Biochemist: The target is acylphosphatase: MYMRKRAHVLISGRVQGVWFRVNTKDRAQQLGVKGWVRNTPDGKVEALFEGEEEGVKQMIEWCREGPPLAKVSEVKVKWEEPENDFKGFSIRY

The starting antibody Fv, with its heavy (HC) and light (LC) chains each numbered sequentially, is: VH: QVQLVQSGAEVKKPGASVKVSCKGSGYFDNSNYIHWVRQAPGQRLEWIGEIFPLNGDAKYNQKFKGRVTLTVDISASTAYMELSSLRSEDTAVYYCARPPDPDDEENDEAIWGQGTLVTVSS VL: DVVMTQSPLSLPVTPGEPASISCRSSQSLSYDGKPRFLNWYLQKPGQSPQLLIYGLSNRDSGVPDRFSGSGSGTDFTLKISRVEAEDVGVYYCMQELHYPPTFGQGTKVEIK

This is the structural model for those sequences.
């Protein structure tokens, strides 16, 4: 039985201006994960992932590496109760 | 209109250092890197490195290992590239540039400085 | 370092006609199935380089729609659908997937 999970993620390092949000969206779509990703004013990337547990875990694992131009120093994860209220995955501005 | 204005041409001897400045209007926003590129006479463009103005994080082409330092003075809206232990093959025009944000359609304008000729001769 | 090879190195053109510049990389520029790490620059006579195309096919702000980029894997193309006199200069491709980013040797476009 596959469990649905929701993770709120904050990614630090060299993470803005390196295709992070586009690659997050691409991978979330490939994995069937819903939610959003955005840049924060203090130079981080923030995301919300909701979907099947394995897909959400794979998204988080990928965030620790990031796209090729990124250098991730830290990924903070807060697990939340799934609300199942997203239709897809979007970039927020 | 955003502009990047670089310091003037320099003539240096081998073994010296040079520090090129790159001053911008409004370019120190949180999401844009400053890149440095050079072009030796008759040669292709060569990437030197990049710096994130907000926190000073820099990444360098290993070809220049230990010889290049990138810094930013946010209060002066100025990025700097310092190249030490100069050799004759470092003679080039040095450019600073702000690339577009690849993830943000509204911030996709690339801006280049006018270039700074550095001549290294004995 | 990834070697970027452009063809042709010299391209005489007639205004109003299409033009095409080829760029080949020594390594694949695909990541996660997407070939978005290829840029094109134009350096007009006496000027700094200017970005034309980023992320394979995205035109930079203010770049006319007669410029388009395409390609995959190791083979990439810049097309100019209708060359204008202002398009003369040296065109460079650049990859940014593999550090350090590297540029092609350039294609000099000039009016016949």
């Amino acid at each position: 039985m596959y469990m649905r999970k929701r993770a709120h993620v904050l990614i630090s390092g060299r993470v803005q201006g390196v295709w992070f949000r586009v690659n997050t969206k691409d991978r979330a779509q490939q994995l069937g994960v819903k939610g959003w990703v955005r840049n924060t004013p203090d130079g981080k990337v923030e995301a919300l992932f909701e979907g099947e547990e394995e897909g959400v875990k794979q998204m988080i694992e990928w965030c620790r590496e990031g796209p090729p131009l990124a250098k991730v120093s830290e990924v903070k994860v807060k697990w939340e109760e799934p609300e199942n209220d997203f239709k897809g995955f979007s970039i927020r501005y | 209109q955003v502009q990047l204005v670089q310091s003037g041409a320099e003539v240096k001897k081998p073994g010296a250092s040079v520090k090129v400045s790159c001053k911008g209007s409004g370019y120190f926003d949180n999401s844009n890197y400053i890149h440095w590129v050079r072009q030796a006479p008759g040669q292709r463009l060569e990437w030197i490195g990049e710096i994130f103005p907000l926190n000073g994080d820099a990444k360098y082409n290993q070809k220049f290992k230990g010889r290049v330092t990138l810094t930013v003075d946010i209060s002066a809206s100025t990025a700097y590239m310092e190249l030490s232990s100069l050799r004759s093959e470092d003679t080039a025009v040095y450019y600073c540039a702000r690339p577009p944000d690849p993830d943000d359609e509204e911030n996709d304008e690339a801006i280049w400085g006018q270039g700074t000729l550095v001549t290294v001769s004995s | 370092d990834v070697v970027m090879t452009q063809s042709p190195l010299s391209l005489p053109v007639t205004p109003g006609e299409p033009a095409s510049i080829s760029c080949r990389s020594s390594q694949s520029l695909s990541y996660d199935g997407k070939p978005r790490f290829l840029n094109w620059y134009l350096q007009k006579p006496g000027q700094s380089p200017q970005l034309l195309i980023y992320g394979l096919s995205n035109r930079d702000s203010g770049v006319p729609d007669r410029f388009s980029g395409s390609g995959s894997g190791t083979d990439f193309t810049l097309k100019i659908s209708r060359v204008e006199a202002e398009d003369v200069g040296v065109y460079y491709c650049m990859q940014e997937l593999h550090y350090p980013p590297t540029f092609g040797q350039g294609t000099k476009v000039e009016i016949k």

Structural biologist: Every structure and binding outcome here is computed rather than measured.

Biochemist: HC Asp101 forms a salt bridge with target Arg21, and HC Asp104 rests against target Tyr93. Is the HC Asp101Gln, HC Asp104Ile mutant a poorer predicted binder than the start?

Structural biologist: Yes, poorer, so the start remains the running best. No reliable pose emerges. Removing two CDR-H3 carboxylates may cost attraction to target Arg21.

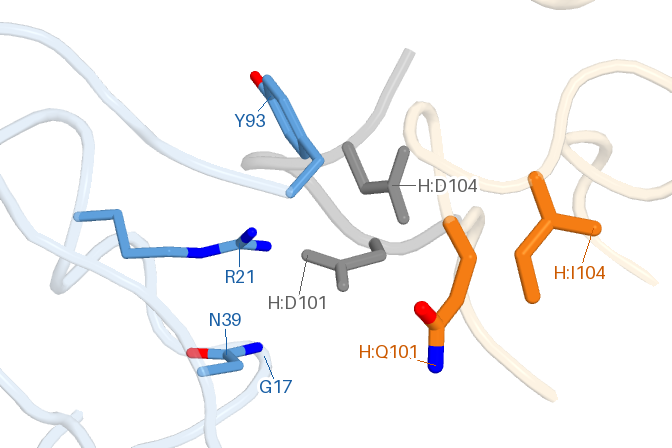
HC Asp101Gln and HC Asp104Ile are overlaid on the earlier pose, with old side chains gray, new ones orange, and target residues, including Arg21 and Tyr93, blue. Throughout, dashed lines are the polar contacts of just the one model drawn; the text goes by what most predictions agree on, which may be fewer bonds.

Biochemist: HC Asp29 has no steady contact, and HC Ala58 grazes target Arg14. Does HC Asp29Phe with HC Ala58Thr bind less or more avidly in the prediction?

Structural biologist: Less avidly, so both are dropped. The mutant cannot be placed confidently, and the original contacts offer no explanation.

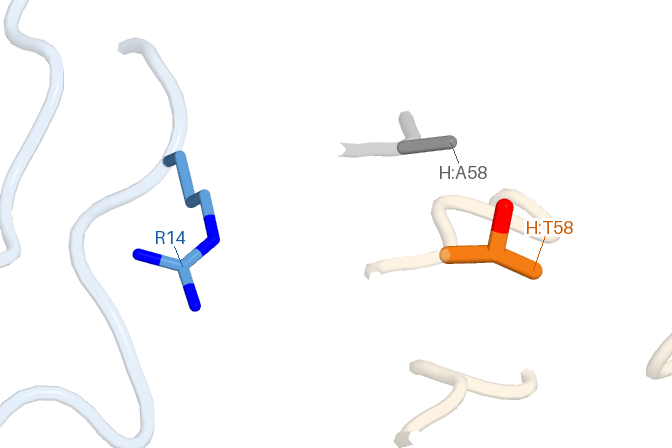
HC Ala58Thr is shown beside target Arg14.

Biochemist: HC Asn30 lacks a lasting contact, while LC Asp32 pairs with target Arg27. Is it correct that HC Asn30Thr with LC Asp32Glu outperforms the running best?

Structural biologist: No, predicted performance is on par, and ties are not carried forward. The threonine stays unengaged, and glutamate keeps the salt bridge, presumably because the charge is conserved.

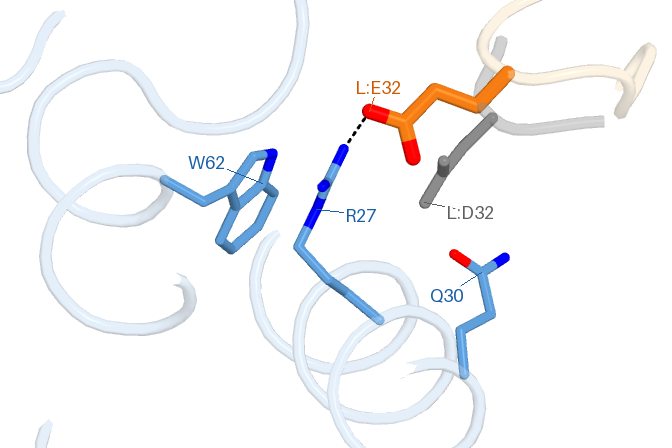
LC Asp32Glu appears with target Arg27, Gln30 and Trp62.

Biochemist: HC Leu54 lies against target Asp42. Does HC Leu54Phe, with LC Asp32Gly removing that same bridge, tend to improve or spoil binding?

Structural biologist: It tends to spoil predicted binding. Without a dependable pose, I can only suggest ring bulk or a loop loosened by glycine.

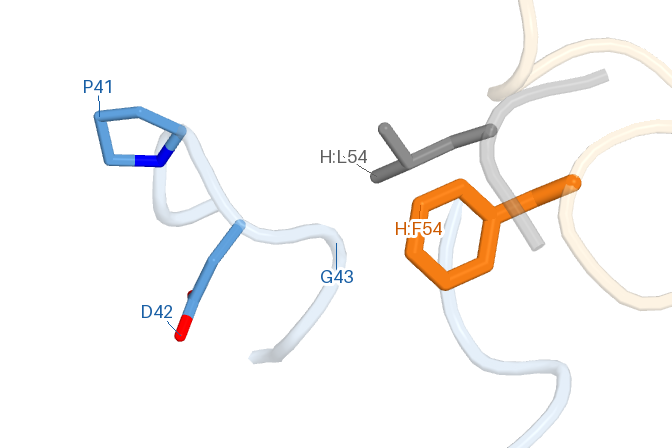
HC Leu54Phe is drawn with target Pro41, Asp42 and Gly43.

Biochemist: HC Pro102 sits against target Gly17 and Trp19. Does HC Pro102Ala, with LC Asp32Thr at the bridging position, leave the target bound more firmly?

Structural biologist: No, far less firmly in the model, with no trustworthy pose. Proline may brace CDR-H3, but the two effects cannot be separated.

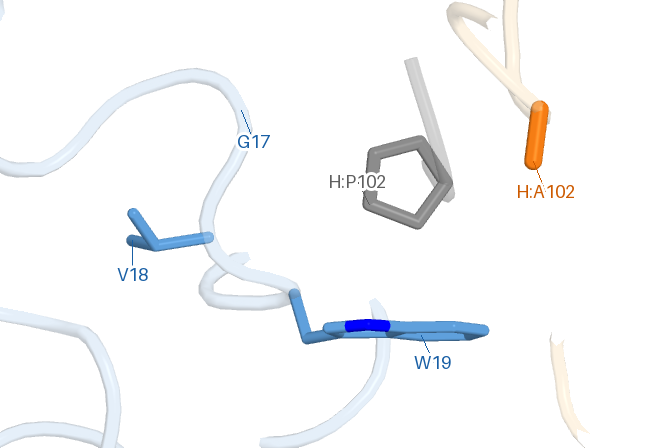
HC Pro102Ala is overlaid on the earlier pose beside target Gly17, Val18 and Trp19.

Biochemist: HC Asp57 only brushes target Arg14. Is HC Asp57Glu, with HC Asn30Lys at that unengaged position, a poorer binder?

Structural biologist: No, it is predicted to be equivalent. Neither new residue holds a contact, although HC Tyr33 now meets target Val18.

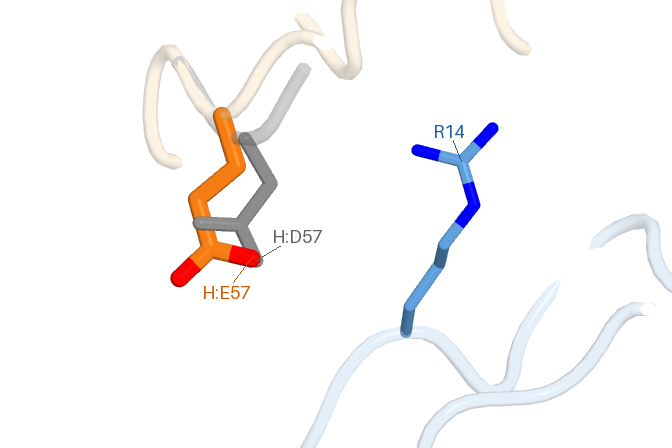
HC Asp57Glu is shown with target Arg14.

Biochemist: LC Phe37 touches target Trp19 and Leu69, and LC Leu97 touches target Pro68. Does LC Phe37Tyr with LC Leu97Tyr bind less or more avidly?

Structural biologist: More avidly, by prediction, making it the running best. Both tyrosines lie against target Pro68. LC Tyr37 keeps target Trp19, leaves Leu69 and hydrogen-bonds to Asn23, while LC Asp32 gains a hydrogen bond to target Gln30. The added polar bonds and aromatic packing against proline could both contribute.

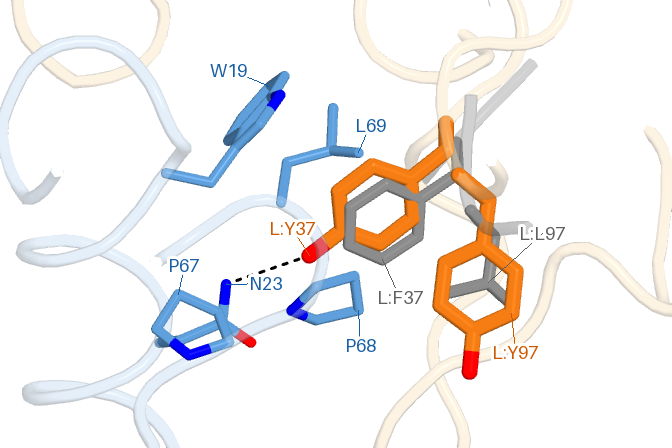
LC Phe37Tyr and LC Leu97Tyr appear with target Trp19, Asn23, Pro68 and Leu69.

Biochemist: LC His98, in CDR-L3, has no persistent contact. Is it correct that LC His98Gln outperforms the running best?

Structural biologist: Correct, its computed binding improves, and it is carried forward. The glutamine merely skims target Leu69, which hardly explains the gain.

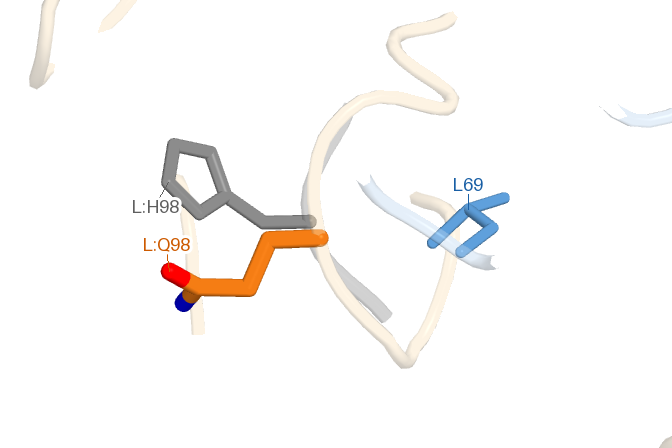
LC His98Gln is drawn beside target Leu69.

Biochemist: LC Arg36 leans on target Trp19 and pairs with target Asp26, while LC Tyr97 covers target Pro68. Does LC Arg36Lys with LC Tyr97Phe improve or spoil binding?

Structural biologist: It spoils predicted binding badly, though both replacements keep those contacts. HC Phe52 gains target Gln16, but HC Pro102 leaves target Gly17, and hydrogen bonds disappear from HC Asp103 to the target Phe20 backbone and from LC Asp32 to target Gln30. Perhaps the guanidinium or hydroxyl helps seat the wider interface.

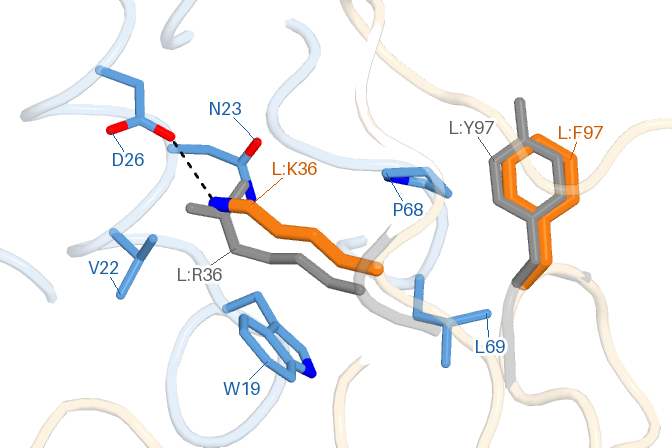
LC Arg36Lys and LC Tyr97Phe are shown with target Trp19, Asp26 and Pro68.

Biochemist: Neither HC Pro100 nor LC Pro101, both in CDR3 loops, engages the target steadily. Does HC Pro100Ile with LC Pro101Leu hold it more firmly?

Structural biologist: Yes, more firmly as modelled, and both join the running best. The isoleucine makes no steady contact and the leucine just grazes target Leu69, so altered loop shape is only a guess.

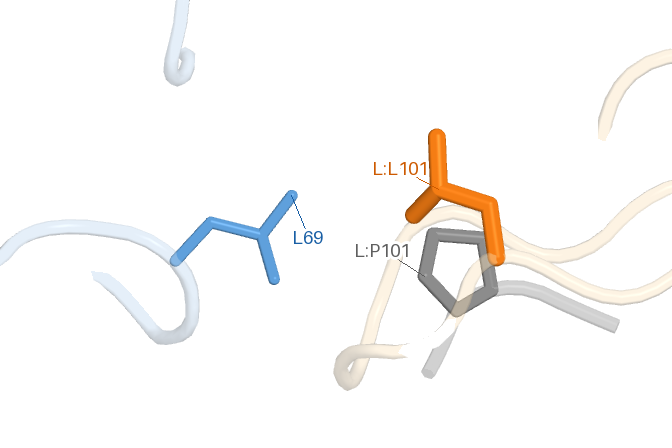
LC Pro101Leu appears beside target Leu69.

Biochemist: LC Tyr99 rests on target Leu69, and HC Pro102 on target Gly17 and Trp19. Is HC Pro102Ala with LC Tyr99Asp a poorer binder?

Structural biologist: Yes, a poorer predicted binder. Alanine retains only target Trp19. Aspartate still meets target Leu69, probably an unfavorable neighbor for a charge. Losses elsewhere include a salt bridge from HC Asp57 to target Arg14.

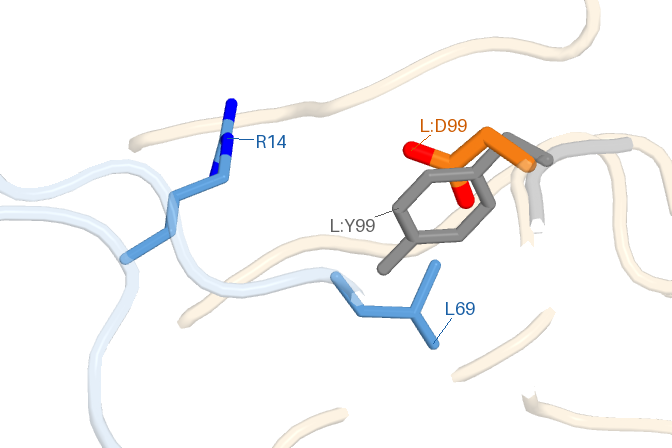
LC Tyr99Asp is drawn with target Arg14 and Leu69.

Biochemist: LC Tyr31 nestles against target Asn23, Pro67 and Pro68, hydrogen-bonding to target Trp62 and the Gly66 backbone. Framework LC Tyr54 touches target Trp19. Does LC Tyr31Asn with LC Tyr54Asn bind less or more avidly?

Structural biologist: Less avidly in the prediction. LC Asn31 keeps only target Pro68, and LC Asn54 scarcely reaches target Trp19. Asparagine seems too short to replace these rings.

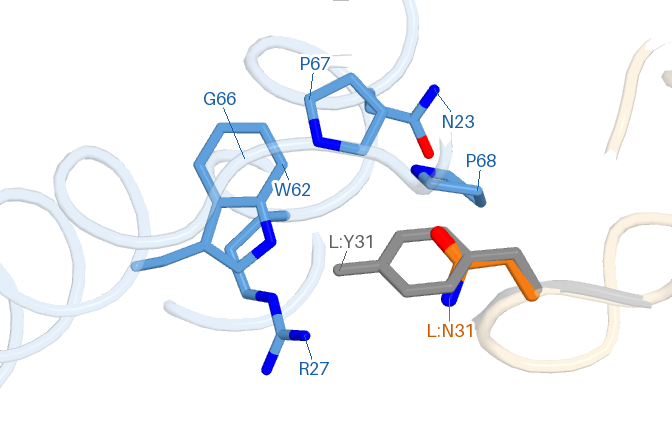
LC Tyr31Asn is shown with target Asn23, Trp62, Gly66, Pro67 and Pro68.

Biochemist: HC Phe28 has no stable contact, and HC Ala58 skims target Arg14. Would HC Phe28Thr with HC Ala58Thr outperform the running best?

Structural biologist: No, computed performance is on par. Neither threonine engages the target, suggesting peripheral positions.

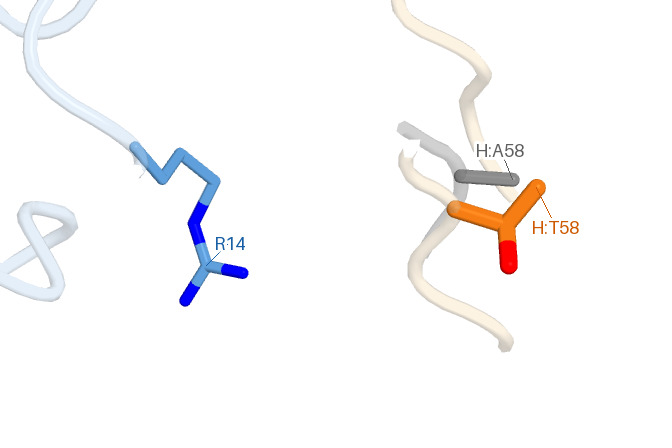
HC Ala58Thr appears with target Arg14.

Biochemist: HC Ala110, in CDR-H3, also lacks a steady contact. Does HC Ala110Ser with HC Ala58Thr improve or spoil binding?

Structural biologist: It seems to do neither in the model, and neither hydroxyl finds a target partner. Two ties involving HC Ala58Thr cast suspicion on HC Asp29Phe for the earlier loss, though the background differs.

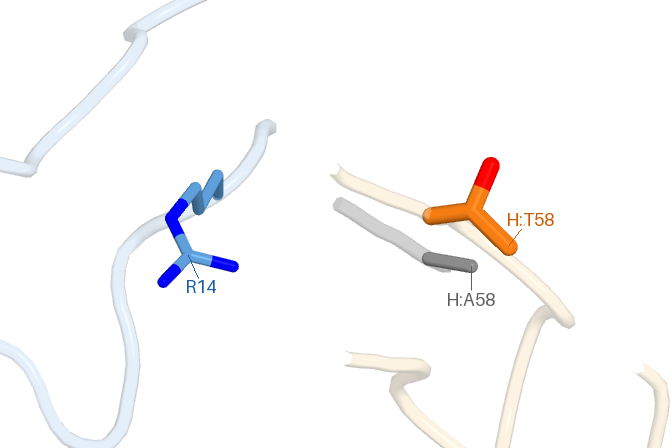
Target Arg14 is drawn beside HC Ala58Thr.

Biochemist: HC Leu54 touches target Asp42, and LC Tyr31 has its network around target Pro67. Does HC Leu54Ala with LC Tyr31Thr hold the target more firmly?

Structural biologist: No, less firmly, by prediction. Alanine loses its contact. Threonine touches target Pro68 and hydrogen-bonds to Asn23, but misses Trp62, Gly66 and Pro67. Other LC contacts also lapse, so either shortening may unsettle the fit.

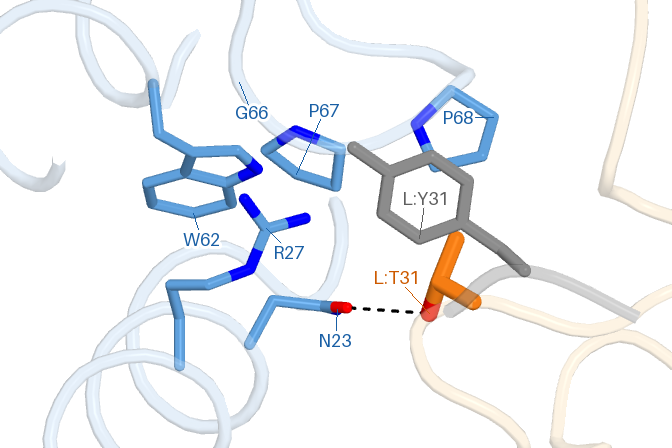
LC Tyr31Thr is shown with target Asn23, Trp62, Gly66 and Pro68.

Biochemist: HC Asp57 now pairs with target Arg14, and LC Asp32 engages target Arg27 and Gln30. Is HC Asp57Ala with LC Asp32Asn a poorer binder?

Structural biologist: No, an equivalent one as computed. Both salt bridges vanish, while asparagine keeps the hydrogen bond to target Gln30 and HC Tyr33 settles against target Arg14. These bridges appear dispensable, perhaps because water competes for the charges.

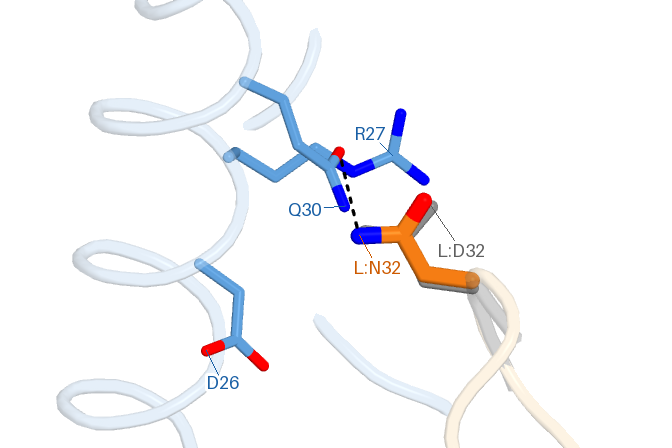
LC Asp32Asn appears with target Asp26, Arg27 and Gln30.

Biochemist: HC Glu109, in CDR-H3, has no regular target partner. Does HC Glu109Gln bind less or more avidly?

Structural biologist: About equally avidly in the prediction. Glutamine is likewise unengaged, so this charge probably matters little.

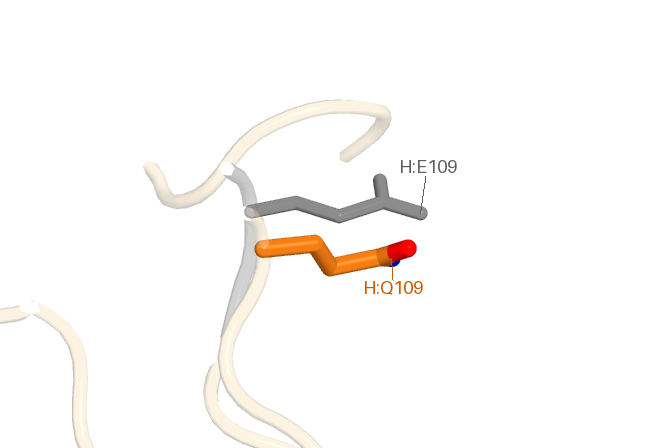
HC Glu109Gln is shown with no target residue near enough to draw.

Biochemist: HC Pro102 contacts target Gly17 and Trp19, and LC Leu101 brushes target Leu69. Is it correct that HC Pro102Arg with LC Leu101Asn outperforms the running best?

Structural biologist: No, it is predicted to underperform. Arginine keeps target Trp19 and hydrogen-bonds to the Gly17 backbone, while asparagine has no steady contact. The new bond may not repay losing proline's rigidity or leucine's hydrophobic bulk.

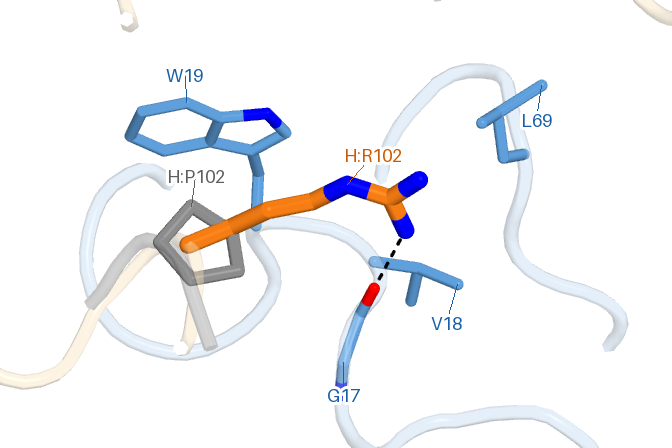
HC Pro102Arg is drawn with target Gly17, Val18, Trp19 and Leu69.

Biochemist: Which design is best overall?

Structural biologist: The one carrying HC Pro100Ile and LC Phe37Tyr, Leu97Tyr, His98Gln and Pro101Leu, predicted to bind far better than the start: VH: QVQLVQSGAEVKKPGASVKVSCKGSGYFDNSNYIHWVRQAPGQRLEWIGEIFPLNGDAKYNQKFKGRVTLTVDISASTAYMELSSLRSEDTAVYYCARPIDPDDEENDEAIWGQGTLVTVSS VL: DVVMTQSPLSLPVTPGEPASISCRSSQSLSYDGKPRYLNWYLQKPGQSPQLLIYGLSNRDSGVPDRFSGSGSGTDFTLKISRVEAEDVGVYYCMQEYQYPLTFGQGTKVEIK

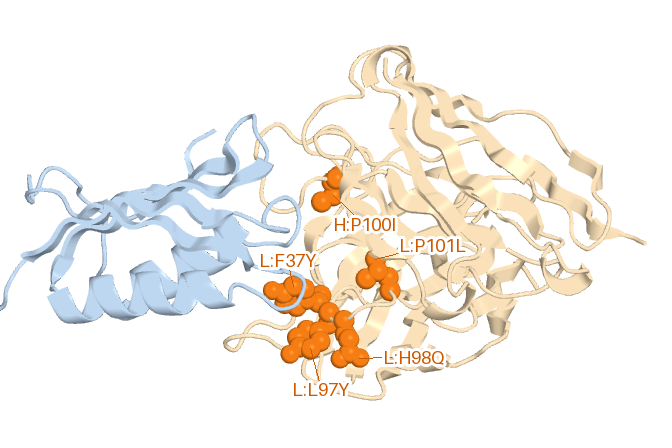
The final complex shows the target in pale blue and the binder in pale orange, with substituted side chains as orange spheres.

Biochemist: What does this target want from a binder?

Structural biologist: The predictions favor aromatic cover around target Trp19 and Pro67 to Leu69, supplied by tyrosines at LC 31, 37, 54, 97 and 99, with LC 31 and 37 also hydrogen-bonding. They favor LC Arg36 beside target Asp26, HC Leu54 against target Asp42, and HC Pro102 against target Trp19. HC Asp101 and HC Asp103 pair with target Arg21, and HC Asp103, never substituted, also bonds to the target backbone. LC Gln98 and the pairing of HC Ile100 with LC Leu101 are favored despite little direct contact.

They disfavor mutants that shrink those tyrosines, replace HC Pro102 or HC Leu54, or remove HC Asp101 and HC Asp104 together, and even the conservative pairing of LC Lys36 with LC Phe97. The charges at HC 57, HC 109 and LC 32 look optional. Since most substitutions come in pairs, most preferences at single positions remain inferences.